# Designing a minibinder for a bacterial metal-sulfur cluster biosynthetic enzyme

Target sequence: MEKNLSVEDITQAIANVMHPSIDRSLMDLGMIRDIALTGNTASLSLLLPFPGIPILSFLEKSLKESVIPLGVDLEIKIGQMNQEEIQNFLAMEKEAWKGL

Starting binder: SNLFLGLSGYNPEEVFEIIKIQLRWIINTLAMLRKNKIKDEEELDEIEEFLDDLEEEIEEFEDEERKRILRRLLRRARKAVERVRNQ

Folding the sequences together gives this model.
Amino acid sequence: MEKNLSVEDITQAIANVMHPSIDRSLMDLGMIRDIALTGNTASLSLLLPFPGIPILSFLEKSLKESVIPLGVDLEIKIGQMNQEEIQNFLAMEKEAWKGL
Amino acid sequence: SNLFLGLSGYNPEEVFEIIKIQLRWIINTLAMLRKNKIKDEEELDEIEEFLDDLEEEIEEFEDEERKRILRRLLRRARKAVERVRNQ
């Protein structure tokens, strides 16, 4: 019996992608929304806590690499967090900072 | 730059913390790129433009202690860019 690729498979792969400087996944930080799969193309929204994210291309590369083993292309739409989401993000950043 | 227009709704304490986060992310990510021998000149140019914008914002801070903290991080970030370029 063959298993077909599902949105849950994509979600699990994305859930494993960690922020490079915070000891939290991008999903736990509230940065990932709208995961979808159409054919062999997955898509998601990457929500940003501020207008300028200097590591954006690194985050995009990490997300795309996470689904390469599943054989899908990933399309990423950039979005912005609302105020409640920003406050939750900032609290987690303060709690779980692991970089310099 | 248009980056700083997005910060107009934040109080000075919040702006300080956001800039500190941005600089720490830059420093940490550049260290990882250097460790893995990754270099993309366009990304480095974009990061340097971002650092120039941050410098302008930092120099407008009235709190000298916070300004000094951010200047130190900015210098570390600029050195990190240089290290990645020269690898």

All structures here are computed, as is every verdict on whether a change strengthens, weakens or maintains binding; nothing is measured.

## Variant 1

The starting binder is the first baseline. In its first helix, Trp25 packs against target His19, Phe50, Ile53, Ile55, Phe89 and Trp97, while Thr29 touches Ile55. What do Trp25→Asp and Thr29→Ala do together?

The pair is predicted to be deleterious. Asp25 hydrogen-bonds to target Ser21 and keeps Ile55 but gives up the aromatic contacts, and Ala29 hardly reaches Ile55. Lost packing is a plausible cause, though either replacement could be responsible.

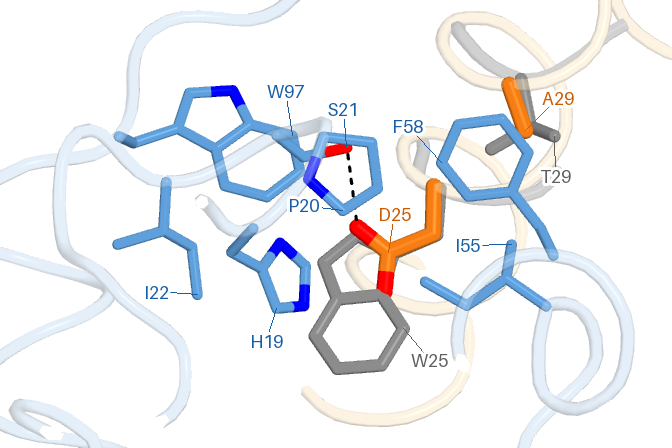
Trp25→Asp and Thr29→Ala near target His19, Ser21 and Ile55, with old side chains gray, new ones orange and target residues blue. Dashes in these pictures mark polar contacts in a single prediction; the text follows the consensus of the predictions, so the two can differ.

## Variant 2

Binder Ala31 has no steady contact with the target. What if Ala31→Lys accompanies Trp25→Asp and Thr29→Ala?

This variant underperforms the baseline in silico. The model cannot place the binder with confidence, so there are no reliable contacts to explain the result.

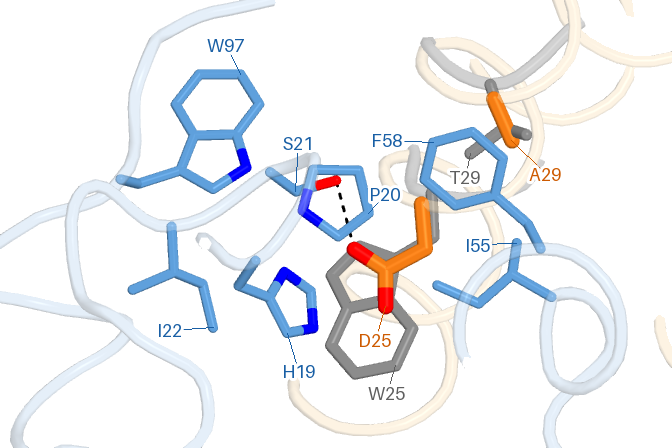
Trp25→Asp and Thr29→Ala with target His19, Ser21, Ile55 and Trp97.

## Variant 3

Binder Thr29 rests against target Ile55. How does Thr29→Ala fare alone?

Predicted affinity is lower. Alanine only grazes Ile55, suggesting that with these neighbors the smaller side chain leaves a gap. This replacement could therefore account for some of the loss in variant 1.

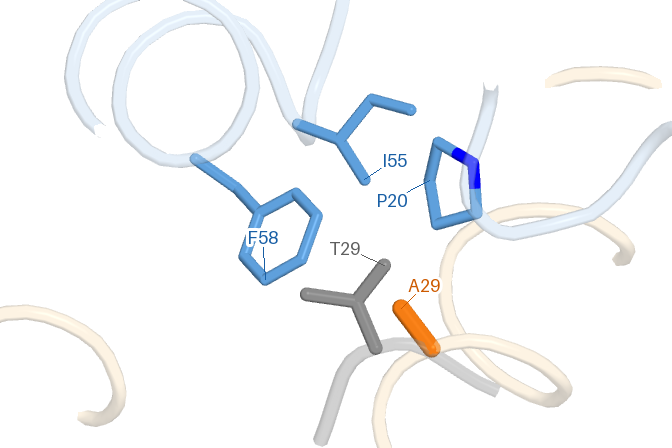
Thr29→Ala with target Pro20, Ile55 and Phe58.

## Variant 4

Binder Arg24 lies against target Trp97, and Trp25 reaches the hydrophobic patch around target Phe50 and Ile55. What follows from Arg24→Gln with Trp25→Phe?

The variant is far less likely to bind, by the model, and no trustworthy pose emerges. Keeping a ring at position 25 is not enough here, but the two replacements cannot be judged separately.

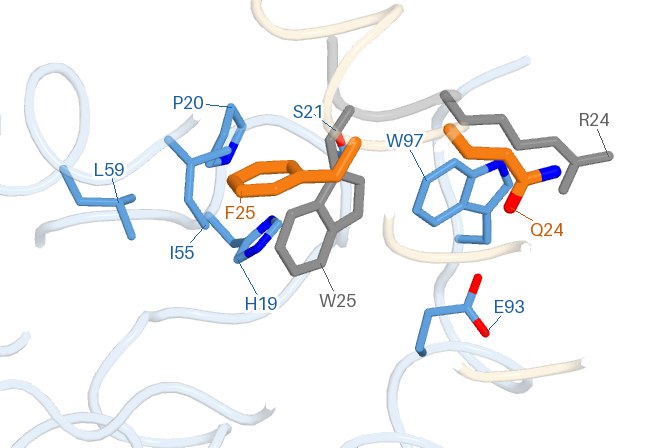
Arg24→Gln and Trp25→Phe with target His19, Ile55, Glu93 and Trp97.

## Variant 5

Glu43, in the binder's second helix, hydrogen-bonds to target Ser57, and Thr29 touches target Ile55. What is the effect of Thr29→Ala with Glu43→Phe?

The combination is predicted to be strongly beneficial and becomes the baseline. Phe43 and Ala29 both pack against target Ile55 and Phe58. Only Phe43 distinguishes this design from variant 3, so it makes the difference in the presence of Ala29. Its ring probably covers a hydrophobic surface that glutamate suits poorly, perhaps also using room freed by alanine.

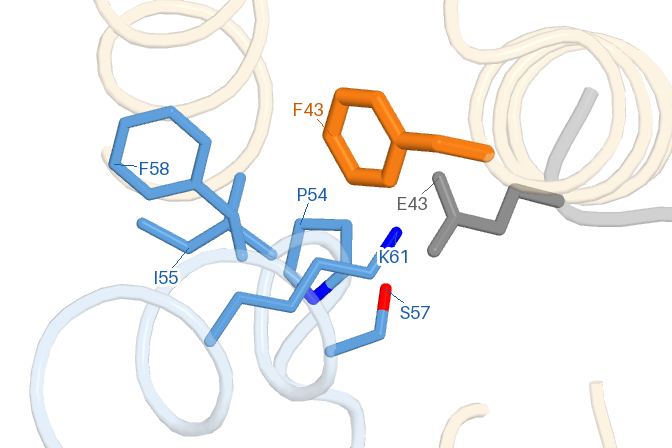
Glu43→Phe with target Ile55, Ser57 and Phe58.

## Variant 6

Asp40, in a binder loop, forms a salt bridge with target Lys61. How does Asp40→Asn compare?

Predicted affinity is much lower. Asn40 makes only faint contact with Lys61, and binder Arg24 loses its packing on target Leu100. Asparagine is about the size of aspartate but neutral, so the missing charge is the likely cause.

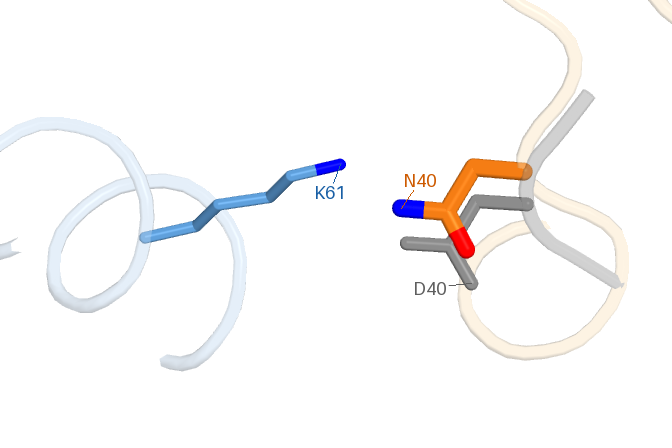
Asp40→Asn beside target Lys61.

## Variant 7

Binder Trp25 now touches target His19, Ser21, Phe50, Ile53, Ile55 and Phe89. What does Trp25→Asp do on this baseline?

It outperforms in silico and is carried forward. Asp25 hydrogen-bonds to target Ser21 and packs on Ile55, while binder Asn28 gains contact with target Pro20. The contacts of Asp25 match those in variant 1, so they do not explain the reversal. Possibly Phe43 now supplies enough anchoring to make the large ring dispensable.

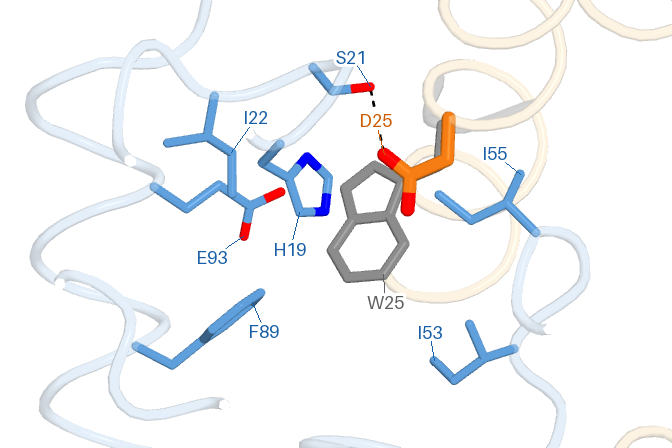
Trp25→Asp with target His19, Ser21, Ile55 and Phe89.

## Variant 8

Glu46, in the binder's second helix, hydrogen-bonds to target Ser57. What happens with Glu46→Leu?

The replacement is predicted to be neutral, and the baseline stays. Leucine cannot form that bond and scarcely meets Ser57. The bond seems to add little, as is common when water can serve as an alternative partner.

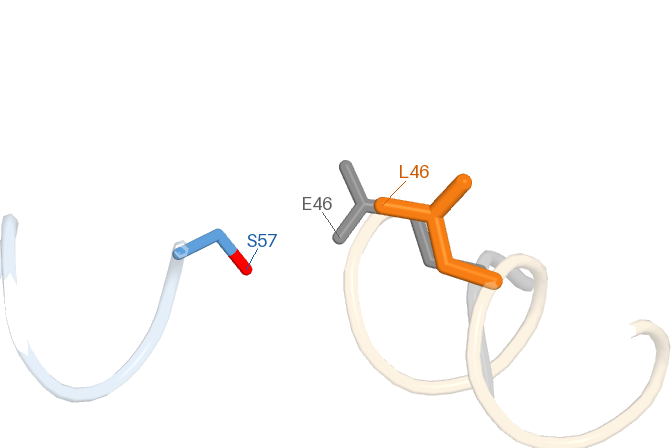
Glu46→Leu beside target Ser57.

## Variant 9

Phe4, in a loop near the binder's N-terminus, makes no lasting target contact. Does Phe4→Tyr change anything?

Predicted affinity is about the same, so Phe4 remains. Tyrosine merely brushes target Gly52, and its added hydroxyl apparently finds no useful partner.

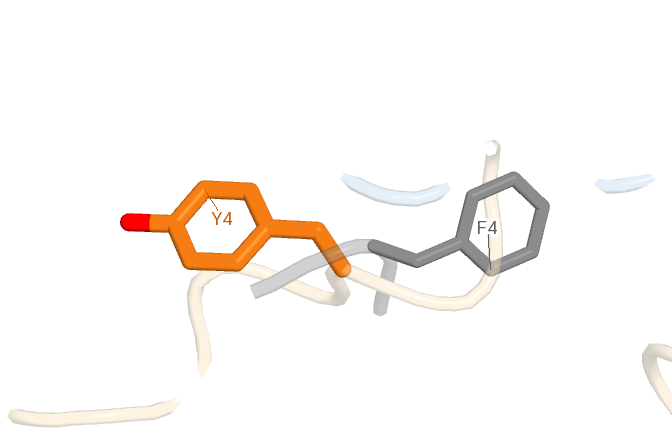
Phe4→Tyr, with no target residue close enough to be drawn.

## Variant 10

Glu13, in the binder's first helix, has no consistent partner on the target. What about Glu13→Asp?

The variant performs on a par with the baseline in silico and is not adopted. Asp13 also stays clear of the target, and retaining the charge away from the interface presumably disturbs little.

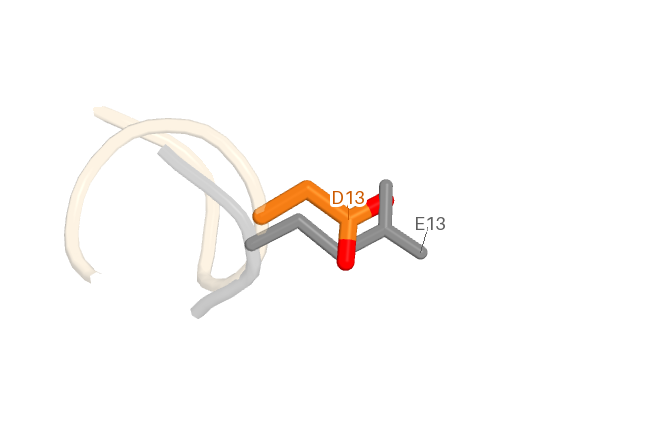
Glu13→Asp, with no target residue near enough to be shown.

## Variant 11

Binder Ala29 now sits against target Pro20 and Phe58. What is the result of Ala29→Arg?

This replacement is predicted to be strongly deleterious. Arg29 packs on target Ile55 and Phe58, but neighboring binder Asn28 loses its packing on Pro20 and Ser21, and Arg24 leaves Leu100. A long, charged side chain probably crowds a nonpolar spot that accommodates alanine or threonine, shifting the helix.

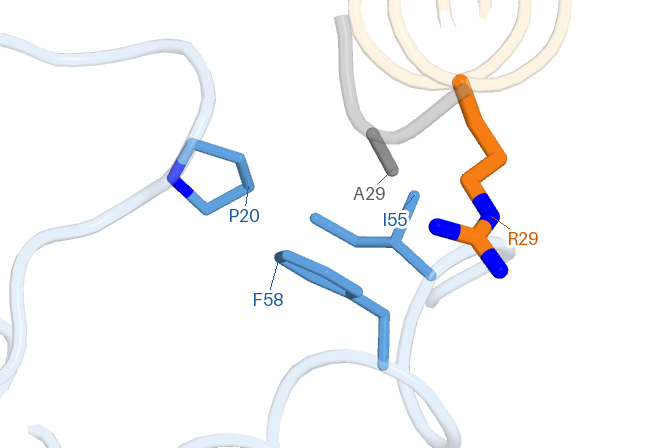
Ala29→Arg with target Pro20, Ile55 and Phe58.

## Variant 12

Binder Gln22 hydrogen-bonds to the backbone of target Gly52 and touches Pro54. Asp25 engages target Ser21 and Ile55, and Met32 lies on Pro20 and Phe58. How do Gln22→Met, Asp25→Trp and Met32→Trp fare together?

The variant is more likely to bind, by the model, and becomes the baseline. Met22 packs on target Phe50 and Pro54, Trp32 lies on Phe58, and Trp25 regains its broad packing with a hydrogen bond to Glu93. Binder Asn28 and Arg76 also hydrogen-bond to the backbone of target Gly99 and Leu100, respectively. Greater hydrophobic coverage may explain the gain, but no single replacement can be credited.

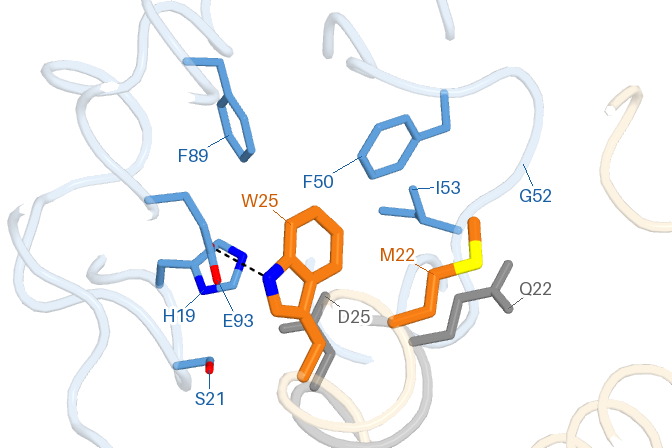
Gln22→Met and Asp25→Trp with target His19, Phe50, Gly52 and Glu93.

## Variant 13

Binder Met22 spans target Phe50 and Pro54. What does Met22→Asn do?

It underperforms badly in silico. Asn22 keeps Pro54 but loses Phe50, and the binder's hydrogen bonds to target Gly99 and Leu100 disappear. Glutamine and methionine have each reached Phe50 from here, so asparagine is probably too short, and its polarity may add to the cost.

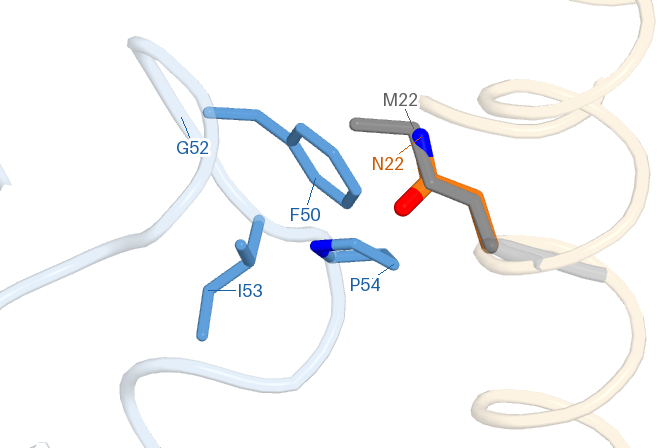
Met22→Asn with target Phe50, Gly52 and Pro54.

## Variant 14

Leu33, in the binder's first helix, packs against target Phe58. How does Leu33→Tyr compare?

The model makes this variant much less likely to bind. Tyr33 still touches Phe58, but earlier in the helix Trp25, Ile27 and Asn28 lose their contacts with target Glu93, Leu100 and Gly99, respectively. The bulkier ring may tilt the helix out of position.

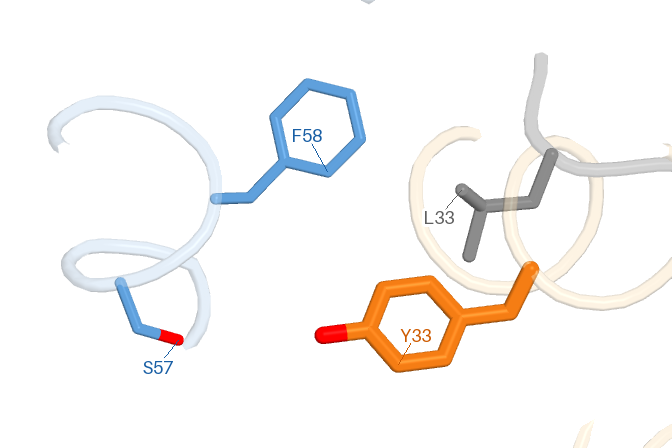
Leu33→Tyr with target Ser57 and Phe58.

## Variant 15

Binder Leu5 has no steady target contact, Arg24 packs on target Trp97, and Ile27 packs on target Leu100. What comes of Leu5→Met, Arg24→His and Ile27→Tyr?

Predicted affinity falls sharply. Met5 remains off the interface, and His24 keeps Trp97 while its backbone hydrogen-bonds to target Ser21. Tyr27 finds no stable contact, and binder Asn28 and Arg76 lose hold of Gly99 and Leu100. Release of the target's C-terminus is a plausible cause, though no replacement is isolated.

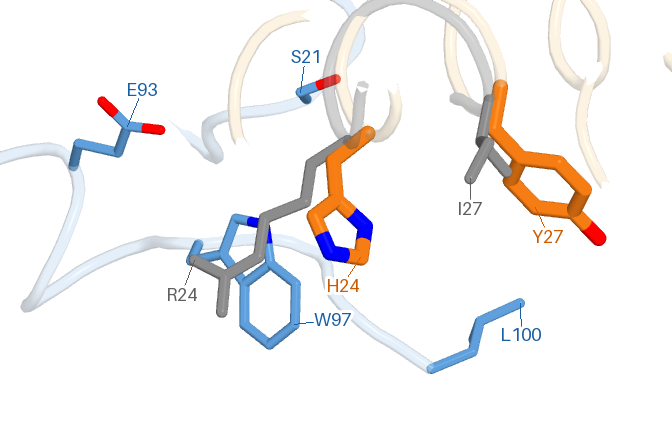
Arg24→His and Ile27→Tyr with target Ser21, Trp97 and Leu100.

## Variant 16

Binder Trp25 packs on target His19, Ser21, Phe50, Ile53, Ile55 and Phe89 and hydrogen-bonds to Glu93. What does Trp25→Asp do alongside Met22 and Trp32?

Here it is predicted to be neutral, and Trp25 stays. Asp25 again engages target Ser21 and Ile55, and the backbone of binder Arg24 also bonds to Ser21, perhaps offsetting the lost packing. This suggests that the gain in variant 12 owes more to Met22, Trp32 or both than to Trp25.

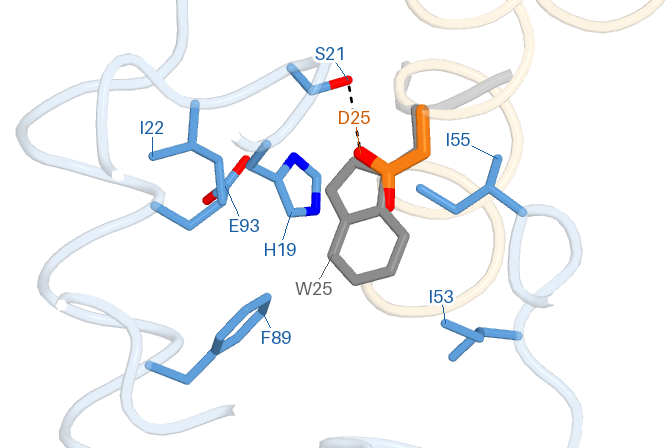
Trp25→Asp with target Ser21, Ile55, Phe89 and Glu93.

## Variant 17

Binder Ile21 packs on target Phe50 and Glu93, Asp40 pairs with Lys61, and Glu46 hydrogen-bonds to Ser57. What is the effect of Ile21→Met, Asp40→Asn and Glu46→Asp?

The set is predicted to be highly deleterious and is dropped. Met21 trades target Phe50 for Leu90, while Asn40 and Asp46 hardly reach their former partners. Binder hydrogen bonds to Glu93, Gly99 and Leu100 also vanish. Given variant 6, the broken salt bridge could suffice, though the other replacements may contribute.

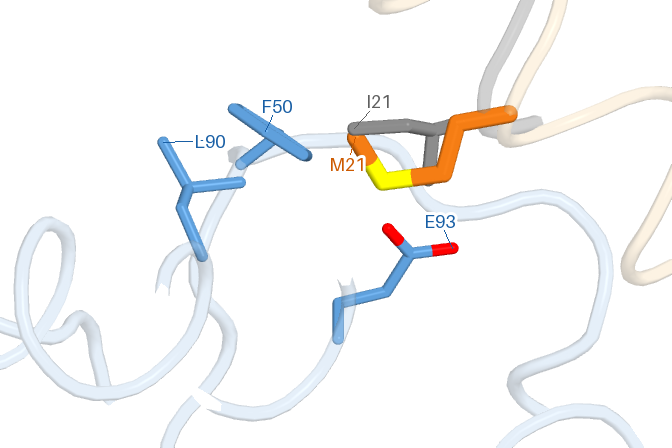
Ile21→Met with target Phe50, Leu90 and Glu93.

## What the predictions favor

The best design is variant 12, which differs from the start by Gln22→Met, Thr29→Ala, Met32→Trp and Glu43→Phe. It far outperforms the start in silico, with a confidently modelled interface.

Final binder: SNLFLGLSGYNPEEVFEIIKIMLRWIINALAWLRKNKIKDEEFLDEIEEFLDDLEEEIEEFEDEERKRILRRLLRRARKAVERVRNQ

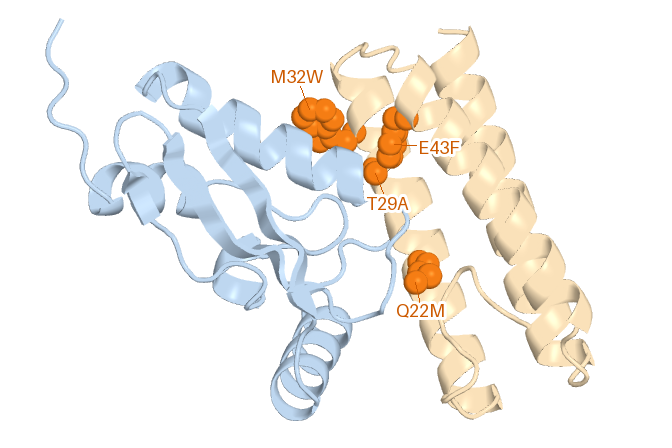
The final complex, with the target pale blue, the binder pale orange and side chains that differ from the start as orange spheres.

The predictions favor hydrophobic cover for the target's Phe50-to-Phe58 stretch. Binder Ile18, Ile21 and a long side chain such as Met22 meet target Phe50, while Met22, Ile26, Ile47 and the binder's own Phe50 surround target Pro54. Binder Phe43 covers target Ile55 and Phe58, with a small Ala29, Trp32 and Leu33 also against Phe58.

At the edges, the model favors a negative charge at binder position 40 for target Lys61. Binder Arg24, Ile27, Asn28 and Arg76 hold the target's tail from Trp97 to Leu100, and several of the poorest variants lose contacts there. Position 25 accepts tryptophan or aspartate once Ala29 and Phe43 are present, and the tested single replacements at positions 4, 13 and 46 matter little.

The changes to avoid, by these predictions, are a neutral residue at binder position 40, a short polar one at 22, bulky ones at 29 or 33, and alanine at 29 without the support of Phe43.